# Designing a nanobody against a putative pyridoxamine 5'-phosphate oxidase domain

## The starting design

The starting design is a 122-residue nanobody with no well-defined position on its target, a putative pyridoxamine 5'-phosphate oxidase domain-containing protein from an Anaerolineaceae bacterium. All structures and binding outcomes here are computational estimates, and none has been measured.

Target sequence: MSQSLSNSSIQDSLKYINVETYRRSGDGVQTPVWFVSSGGVYFILTRGDSGKVKRLHHNQAMKVAPCKMDGEVIGDWFEAEGTFVESEESVKAIKGLFDEKYGPLSRITNLFSRLQRKKRVFIKVTPKKL

Starting nanobody: QVQLQESGGGLVQAGGSLRLSCAASGTSYSIISMGWYRQAPGKERELVAGIFNGRIIIYADSVKGRFTISRDNAKNTVYLQMNSLKPEDTAVYYCAVLVTNAKYPDLYQEYWGQGTQVTVSS

The predicted pose of the binder on its target:
Amino acid sequence: MSQSLSNSSIQDSLKYINVETYRRSGDGVQTPVWFVSSGGVYFILTRGDSGKVKRLHHNQAMKVAPCKMDGEVIGDWFEAEGTFVESEESVKAIKGLFDEKYGPLSRITNLFSRLQRKKRVFIKVTPKKL
Amino acid sequence: QVQLQESGGGLVQAGGSLRLSCAASGTSYSIISMGWYRQAPGKERELVAGIFNGRIIIYADSVKGRFTISRDNAKNTVYLQMNSLKPEDTAVYYCAVLVTNAKYPDLYQEYWGQGTQVTVSS
Repeated sequence: MSQSLSNSSIQDSLKYINVETYRRSGDGVQTPVWFVSSGGVYFILTRGDSGKVKRLHHNQAMKVAPCKMDGEVIGDWFEAEGTFVESEESVKAIKGLFDEKYGPLSRITNLFSRLQRKKRVFIKVTPKKL
Repeated sequence: QVQLQESGGGLVQAGGSLRLSCAASGTSYSIISMGWYRQAPGKERELVAGIFNGRIIIYADSVKGRFTISRDNAKNTVYLQMNSLKPEDTAVYYCAVLVTNAKYPDLYQEYWGQGTQVTVSS
């Protein structure tokens, strides 16, 4: 099966995806993140002050692949666009998906973020059609 | 892989004391949180006490003043001194550690102990 014919078929049972976001120079930066899948799209959770958030503000283009915690890619890359989840109702719903998937770890990281006053953001990852 | 070795649970009468211990080994990752969680039958697992980022200590409201968490950094070991125990403290107590990789510090991996039963009789 050709890799170019596959769309975004990352199983939700996996814990991590690697996302590539781009500097203004065009250089790609790959980082592994938590994700959930719903309705043909993905959502990722990251800190609001991260480099990937800064890069996505300049360029919504991204590539995505399933990976291990250390970033080792274990499947095919596909192109996508990343947009920020801003409405309070959407944030609450997506946070619920992360709490369900990651359970106690999500609760620990929520507490850790509150104690450090670090804001976290959700990014909607929409696969591009080919 | 992180290995967690728990000890100190058991049966005690109300008003008594127990000390839980949990030693973490086998990781090349940095430990950023060590703590104790408990789960009573029919309830969700809850934080009892935790040491976060090596500095911040949090207690559940129900245990403040009775339980004391401490750690020995040289041994990567966390302790929970449980005094003035009540029947409602009866639960399985789980040690948990949260680690991160220096290359990807925004990702966390949790490891849980097998749990130890604490039973407080009236």

Residues are numbered sequentially along each chain, without an antibody numbering scheme. Every mutation is in the binder, and each variant is built on and compared with the best design so far, called the incumbent.

## D106T and Y108L

Asp106 and Tyr108 lie in the binder's CDR3 and have no assignable contacts yet. With D106T and Y108L in place, predicted affinity falls. The variant also lacks a settled pose, so contacts cannot explain the drop. The starting design remains the incumbent.

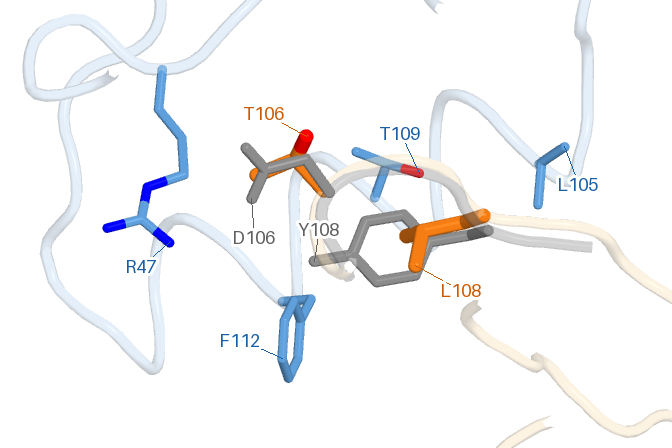
D106T and Y108L near target Arg47, Thr109 and Phe112, with old side chains gray, new ones orange and target residues blue. The close-ups each come from a single predicted structure, whose polar contacts are dashed; a bond that most other predictions lack is treated as absent in the text.

## L98M and E110L

Leu98 and Glu110, also in CDR3, likewise have no established partners. Together, L98M and E110L are predicted to be favorable for binding, and both are carried forward.

A defined pose emerges on a helical part of the target. Met98 rests against target Ile108 and Phe112, while Leu110 meets target Pro104, Leu105 and Ile108. Replacing a charge with a hydrocarbon plausibly suits this nonpolar surface, though the gain belongs to the pair.

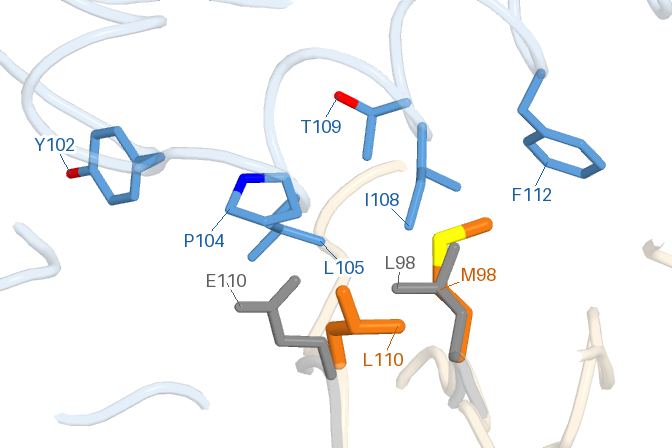
L98M and E110L beside target Pro104, Leu105, Ile108 and Phe112.

## Y108P

In the new incumbent, binder Tyr108 lies against target Thr109 and Phe112. The predicted effect of Y108P on binding is about neutral, and it is not adopted.

Proline touches target Trp34 instead. Binder Tyr104 gains a hydrogen bond to the backbone of target Asp70, while binder Met98 and Asp106 lose their packing against target Phe112 and Arg47, respectively. These changes may roughly cancel.

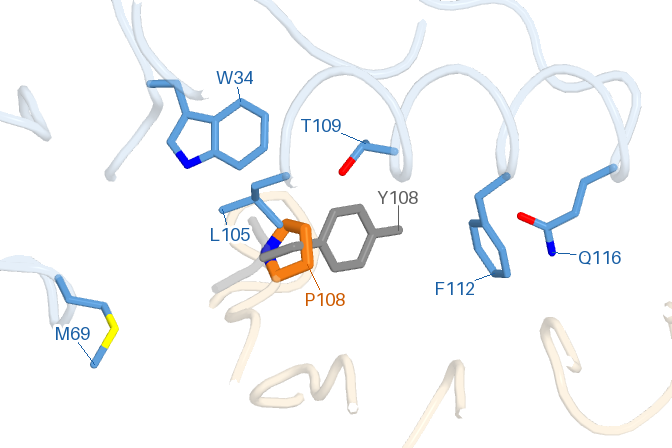
Y108P with target Trp34, Thr109 and Phe112.

## D106W

Binder Asp106 sits against target Arg47. The D106W mutation compromises predicted affinity and is discarded. The pose becomes uncertain, probably because a bulky, neutral ring is a poor substitute for a small acid beside a positive charge.

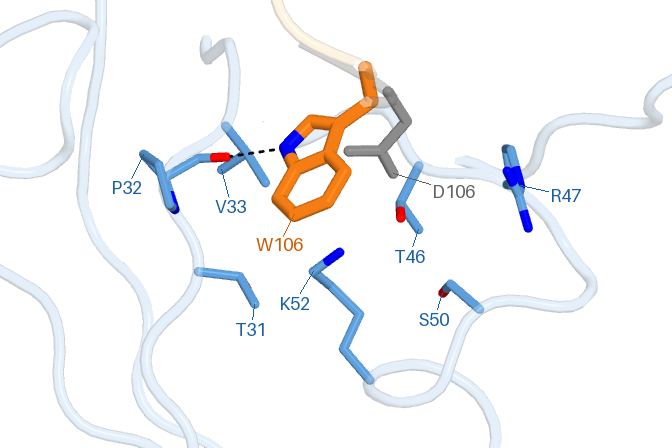
D106W near target Thr46, Arg47 and Lys52.

## Y108G and L110V

Binder Tyr108 contacts target Thr109 and Phe112, and binder Leu110 covers target Pro104, Leu105 and Ile108. When Y108G and L110V are introduced, modelled affinity drops, so the incumbent stands. No reliable pose remains. Both mutations remove packing surface, and glycine may also loosen the loop, but their effects cannot be separated.

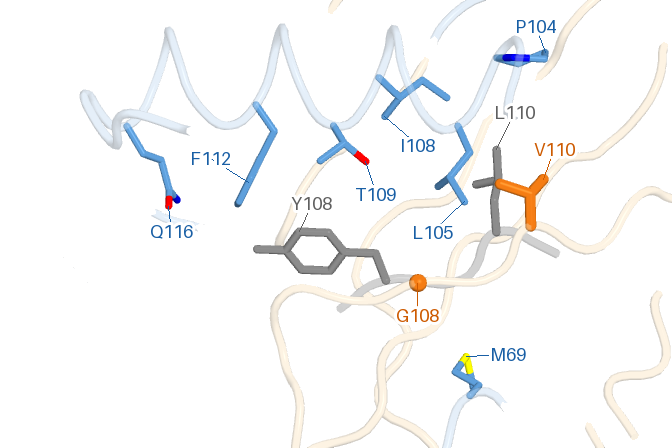
Y108G and L110V with target Pro104, Leu105, Ile108, Thr109 and Phe112.

## N53I

Asn53, in the binder's CDR2, touches target Phe112. N53I is predicted to be roughly neutral for binding and is not retained.

Isoleucine keeps that contact and reaches target Leu115 and Gln116. Other contacts are reshuffled: binder Phe52 and Ile58, for example, leave target Leu115 and pick up target Ile108 and Leu111, respectively. The mutation seems to redistribute packing without improving it.

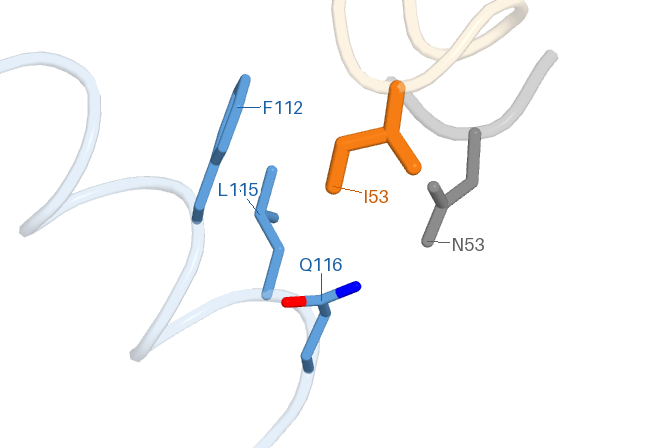
N53I beside target Phe112, Leu115 and Gln116.

## L107R and Q109F

Binder Leu107 in CDR3 nestles among target Tyr16, Pro32, Val33, Trp34 and Met69, and binder Gln109 also touches Met69. For L107R with Q109F, the computed effect is strongly unfavorable, and both are rejected.

The binder no longer has a dependable pose. Placing arginine's charge in a largely hydrophobic cluster is a likely cause, although the added phenylalanine may contribute.

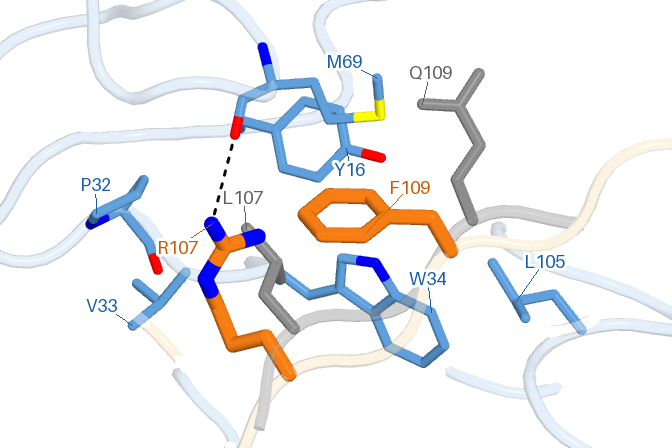
L107R and Q109F with target Tyr16, Pro32, Val33, Trp34 and Met69.

## Y104F

Binder Tyr104, in CDR3, leans on target Thr31, Pro32 and Asp70. The Y104F mutation spares predicted affinity without improving it, so tyrosine stays. Phenylalanine keeps all the same partners, suggesting that the ring does the packing and the hydroxyl adds little.

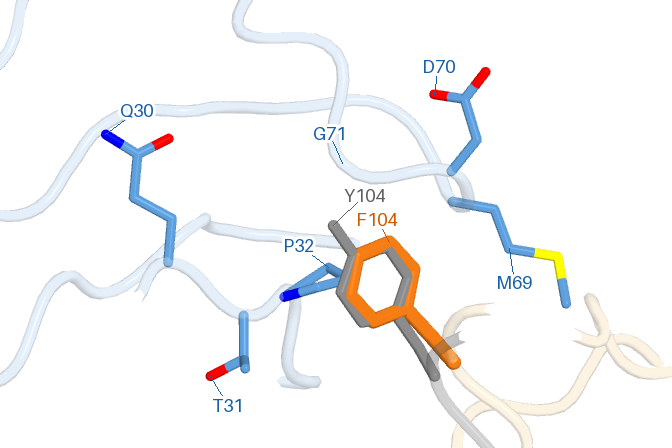
Y104F against target Thr31, Pro32 and Asp70.

## Y29H and L110H

Tyr29 in the binder's CDR1 touches target Met69, while binder Leu110 contacts target Pro104, Leu105 and Ile108. With Y29H and L110H installed, predicted affinity declines, and neither is kept. The pose is again unresolved. Each mutation puts a more polar ring against nonpolar partners, so either could be responsible.

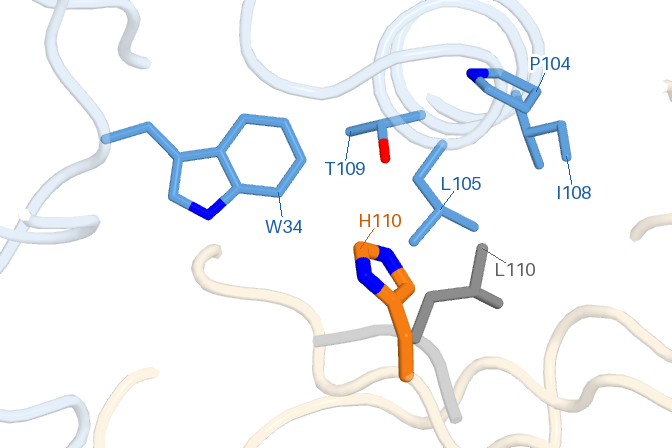
L110H near target Pro104, Leu105 and Ile108.

## L110N

This variant changes only binder Leu110, the partner of target Pro104, Leu105 and Ile108. L110N is predicted to be unfavorable for binding and is set aside.

The binder loses its defined pose. Asparagine is close to leucine in size, but its amide would find few hydrogen-bonding partners among these side chains. This single mutation therefore points to a need for hydrophobic character at position 110.

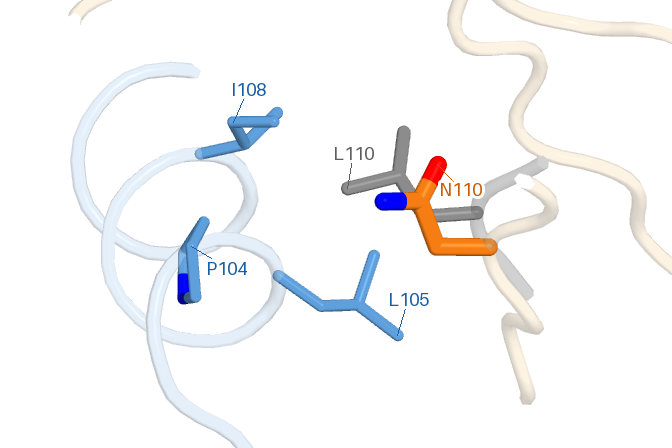
L110N with target Pro104, Leu105 and Ile108.

## S33M and L107M

Ser33 in the binder's CDR1 makes no consistent target contact, whereas binder Leu107 occupies the cluster of target Tyr16, Pro32, Val33, Trp34 and Met69. The predicted effect of S33M with L107M is strongly favorable, and this variant becomes the incumbent.

Met33 only grazes target Ile108, and Met107 keeps leucine's partners except Trp34. Target Ile108 also gains binder Leu47 and Phe52 as neighbors while losing binder Tyr37 and Leu110. Flexible methionines may let the surfaces settle together better, but the contacts do not account for so large a gain, and neither mutation can be credited alone.

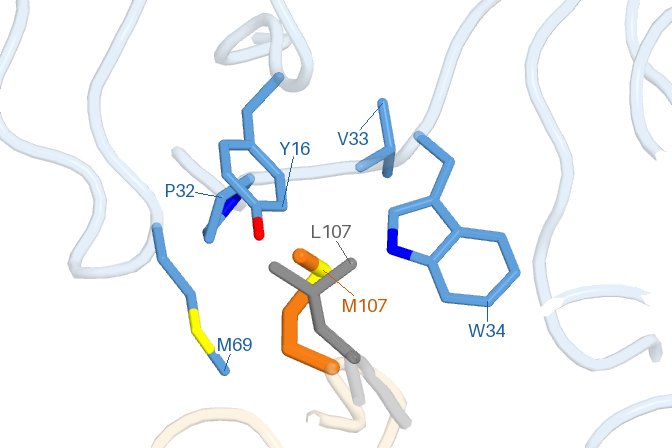
L107M among target Tyr16, Pro32, Val33, Trp34 and Met69.

## Y104F and Y108W

Binder Tyr104 still meets target Thr31, Pro32 and Asp70, and binder Tyr108 meets target Thr109 and Phe112. Combining Y104F and Y108W severely compromises predicted affinity, and the incumbent is unchanged.

Both new rings keep the old partners, and Trp108 adds target Trp34. Target Ile108 trades binder Leu47 back for binder Tyr37 and Leu110. Since Y104F alone was neutral in the previous incumbent, suspicion falls on the bulkier tryptophan, which may shift the binder's seating.

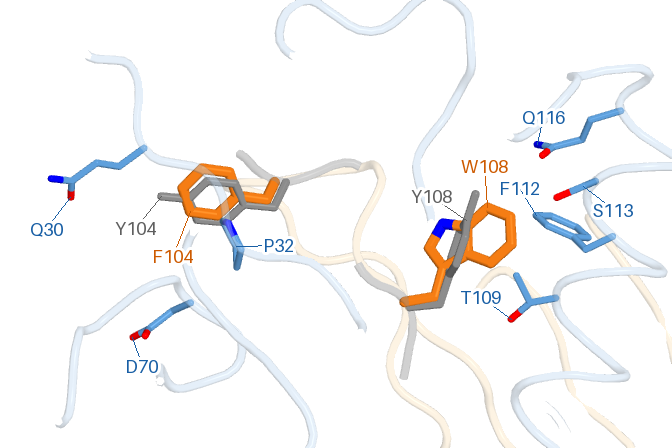
Y104F and Y108W with target Pro32, Asp70, Thr109 and Phe112.

## I32W and I58W

Binder Ile32 in CDR1 touches target Phe112, and binder Ile58 in CDR2 touches target Leu115. When I32W and I58W enter the binder, expected affinity falls, so both isoleucines stay.

The tryptophans reach farther, adding target Ile108 and Leu111, respectively. Among other shifts, however, binder Met98 and Tyr108 lose target Phe112, and binder Leu47 loses target Ile108. The large rings may make their contacts at the expense of better-fitting neighbors.

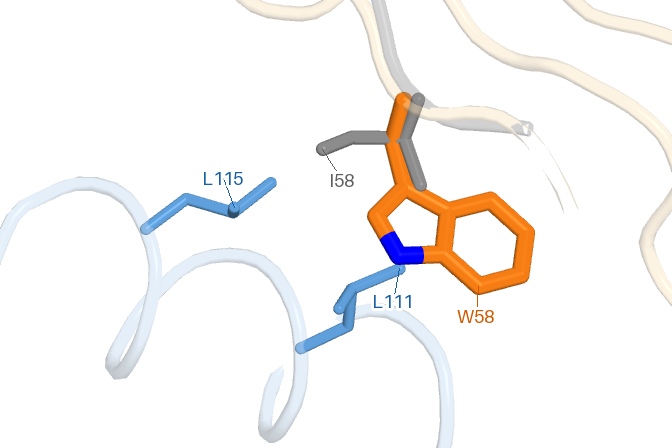
I58W beside target Leu111 and Leu115.

## I58L and L110I

Binder Ile58 rests on target Leu115, and binder Leu110 now rests on target Pro104 and Leu105. I58L with L110I is predicted to be highly unfavorable for binding, and the pair is dropped.

Leu58 adds target Leu111, but binder Phe52 loses that same partner, and Ile110 no longer reaches target Pro104. Both mutations merely move a side-chain branch, so shape appears to matter as well as hydrophobicity. These modest contact changes explain the large loss only in part.

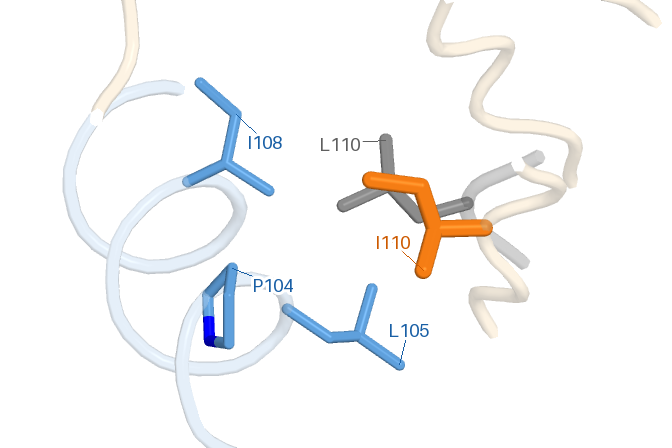
L110I with target Pro104, Leu105 and Ile108.

## D106E

In the current incumbent, binder Asp106 hydrogen-bonds to target Thr46, packs against target Arg47 and forms salt bridges with Arg47 and Lys52. The computed effect of D106E is favorable, and it is carried forward.

Glutamate keeps the Thr46 hydrogen bond, the Arg47 packing and the Lys52 salt bridge. It gives up the Arg47 salt bridge but gains a hydrogen bond to that residue's backbone and packs against Thr46. The extra methylene probably lets the same negative charge reach a better position.

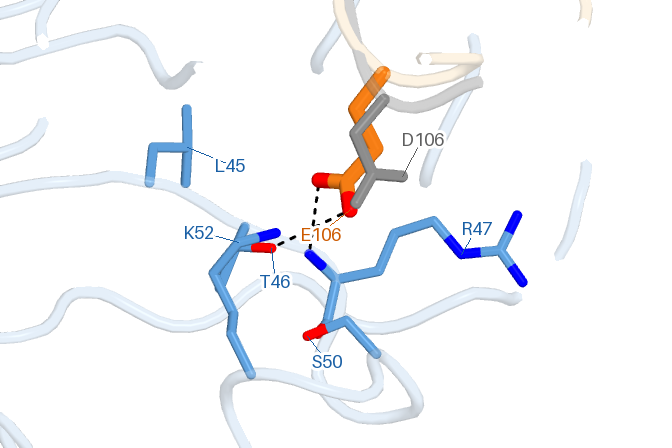
D106E with target Thr46, Arg47 and Lys52.

## Y104H and M107L

Binder Tyr104 contacts target Thr31, Pro32 and Asp70. Binder Met107 lies among target Tyr16, Pro32, Val33, Met69 and, in this model, Trp34. Pairing Y104H with M107L compromises predicted affinity, and neither is adopted.

His104 hydrogen-bonds to the backbone of target Asp70 but loses Thr31, while Leu107 keeps all of methionine's partners. Reduced ring packing, a poorer fit of leucine, or both could explain the decline.

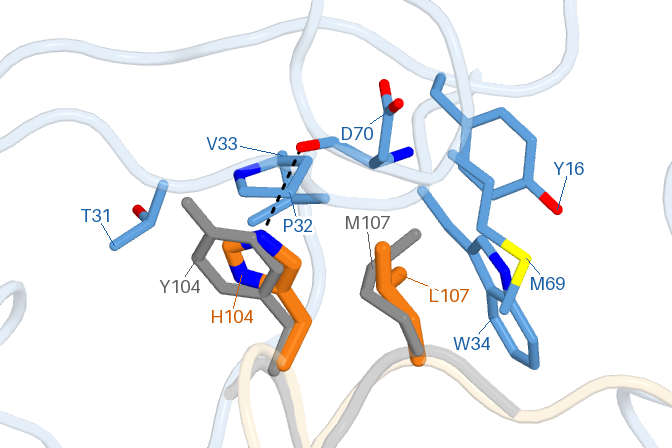
Y104H and M107L with target Tyr16, Thr31, Pro32, Trp34, Met69 and Asp70.

## The final design

The best design carries S33M, L98M, D106E, L107M and E110L. It has a confidently modelled interface and is predicted to bind far better than the starting nanobody.

Final sequence: QVQLQESGGGLVQAGGSLRLSCAASGTSYSIIMMGWYRQAPGKERELVAGIFNGRIIIYADSVKGRFTISRDNAKNTVYLQMNSLKPEDTAVYYCAVMVTNAKYPEMYQLYWGQGTQVTVSS

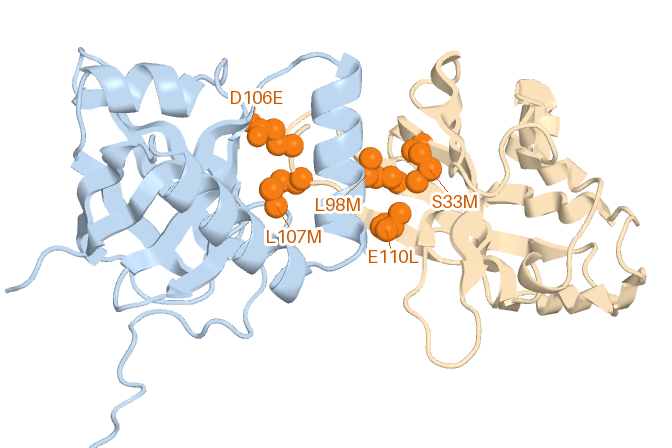
The final complex, with the target pale blue, the binder pale orange and side chains that differ from the start as orange spheres.

## What this target wants from a binder

The predictions favor well-fitted, mostly hydrophobic coverage of the target's helical surface from Pro104 to Leu115. Binder Met98 and Phe52 span target Ile108 and Phe112, supported by binder Ile32, Met33, Leu47, Asn53 and Tyr108. Binder Ile56 and Ile58 cover target Leu115. At target Pro104, binder Leu110 sits alongside framework Trp112. Leucine is the preferred residue at binder position 110: asparagine scores worse on its own, as do valine, histidine and isoleucine in combination with other mutations.

On the target's strands and loops, the models favor a nonpolar side chain at binder position 107, with methionine in the best design, to fill the cluster around target Pro32, Trp34 and Met69. An aromatic ring suits binder position 104, where phenylalanine alone does about as well as tyrosine. Binder position 106 calls for an acid, preferably glutamate, facing target Thr46, Arg47 and Lys52.

The predictions argue against polar or charged groups in the hydrophobic patches and against bulk for its own sake. Every variant that introduces tryptophan fares worse, even when it touches more of the target.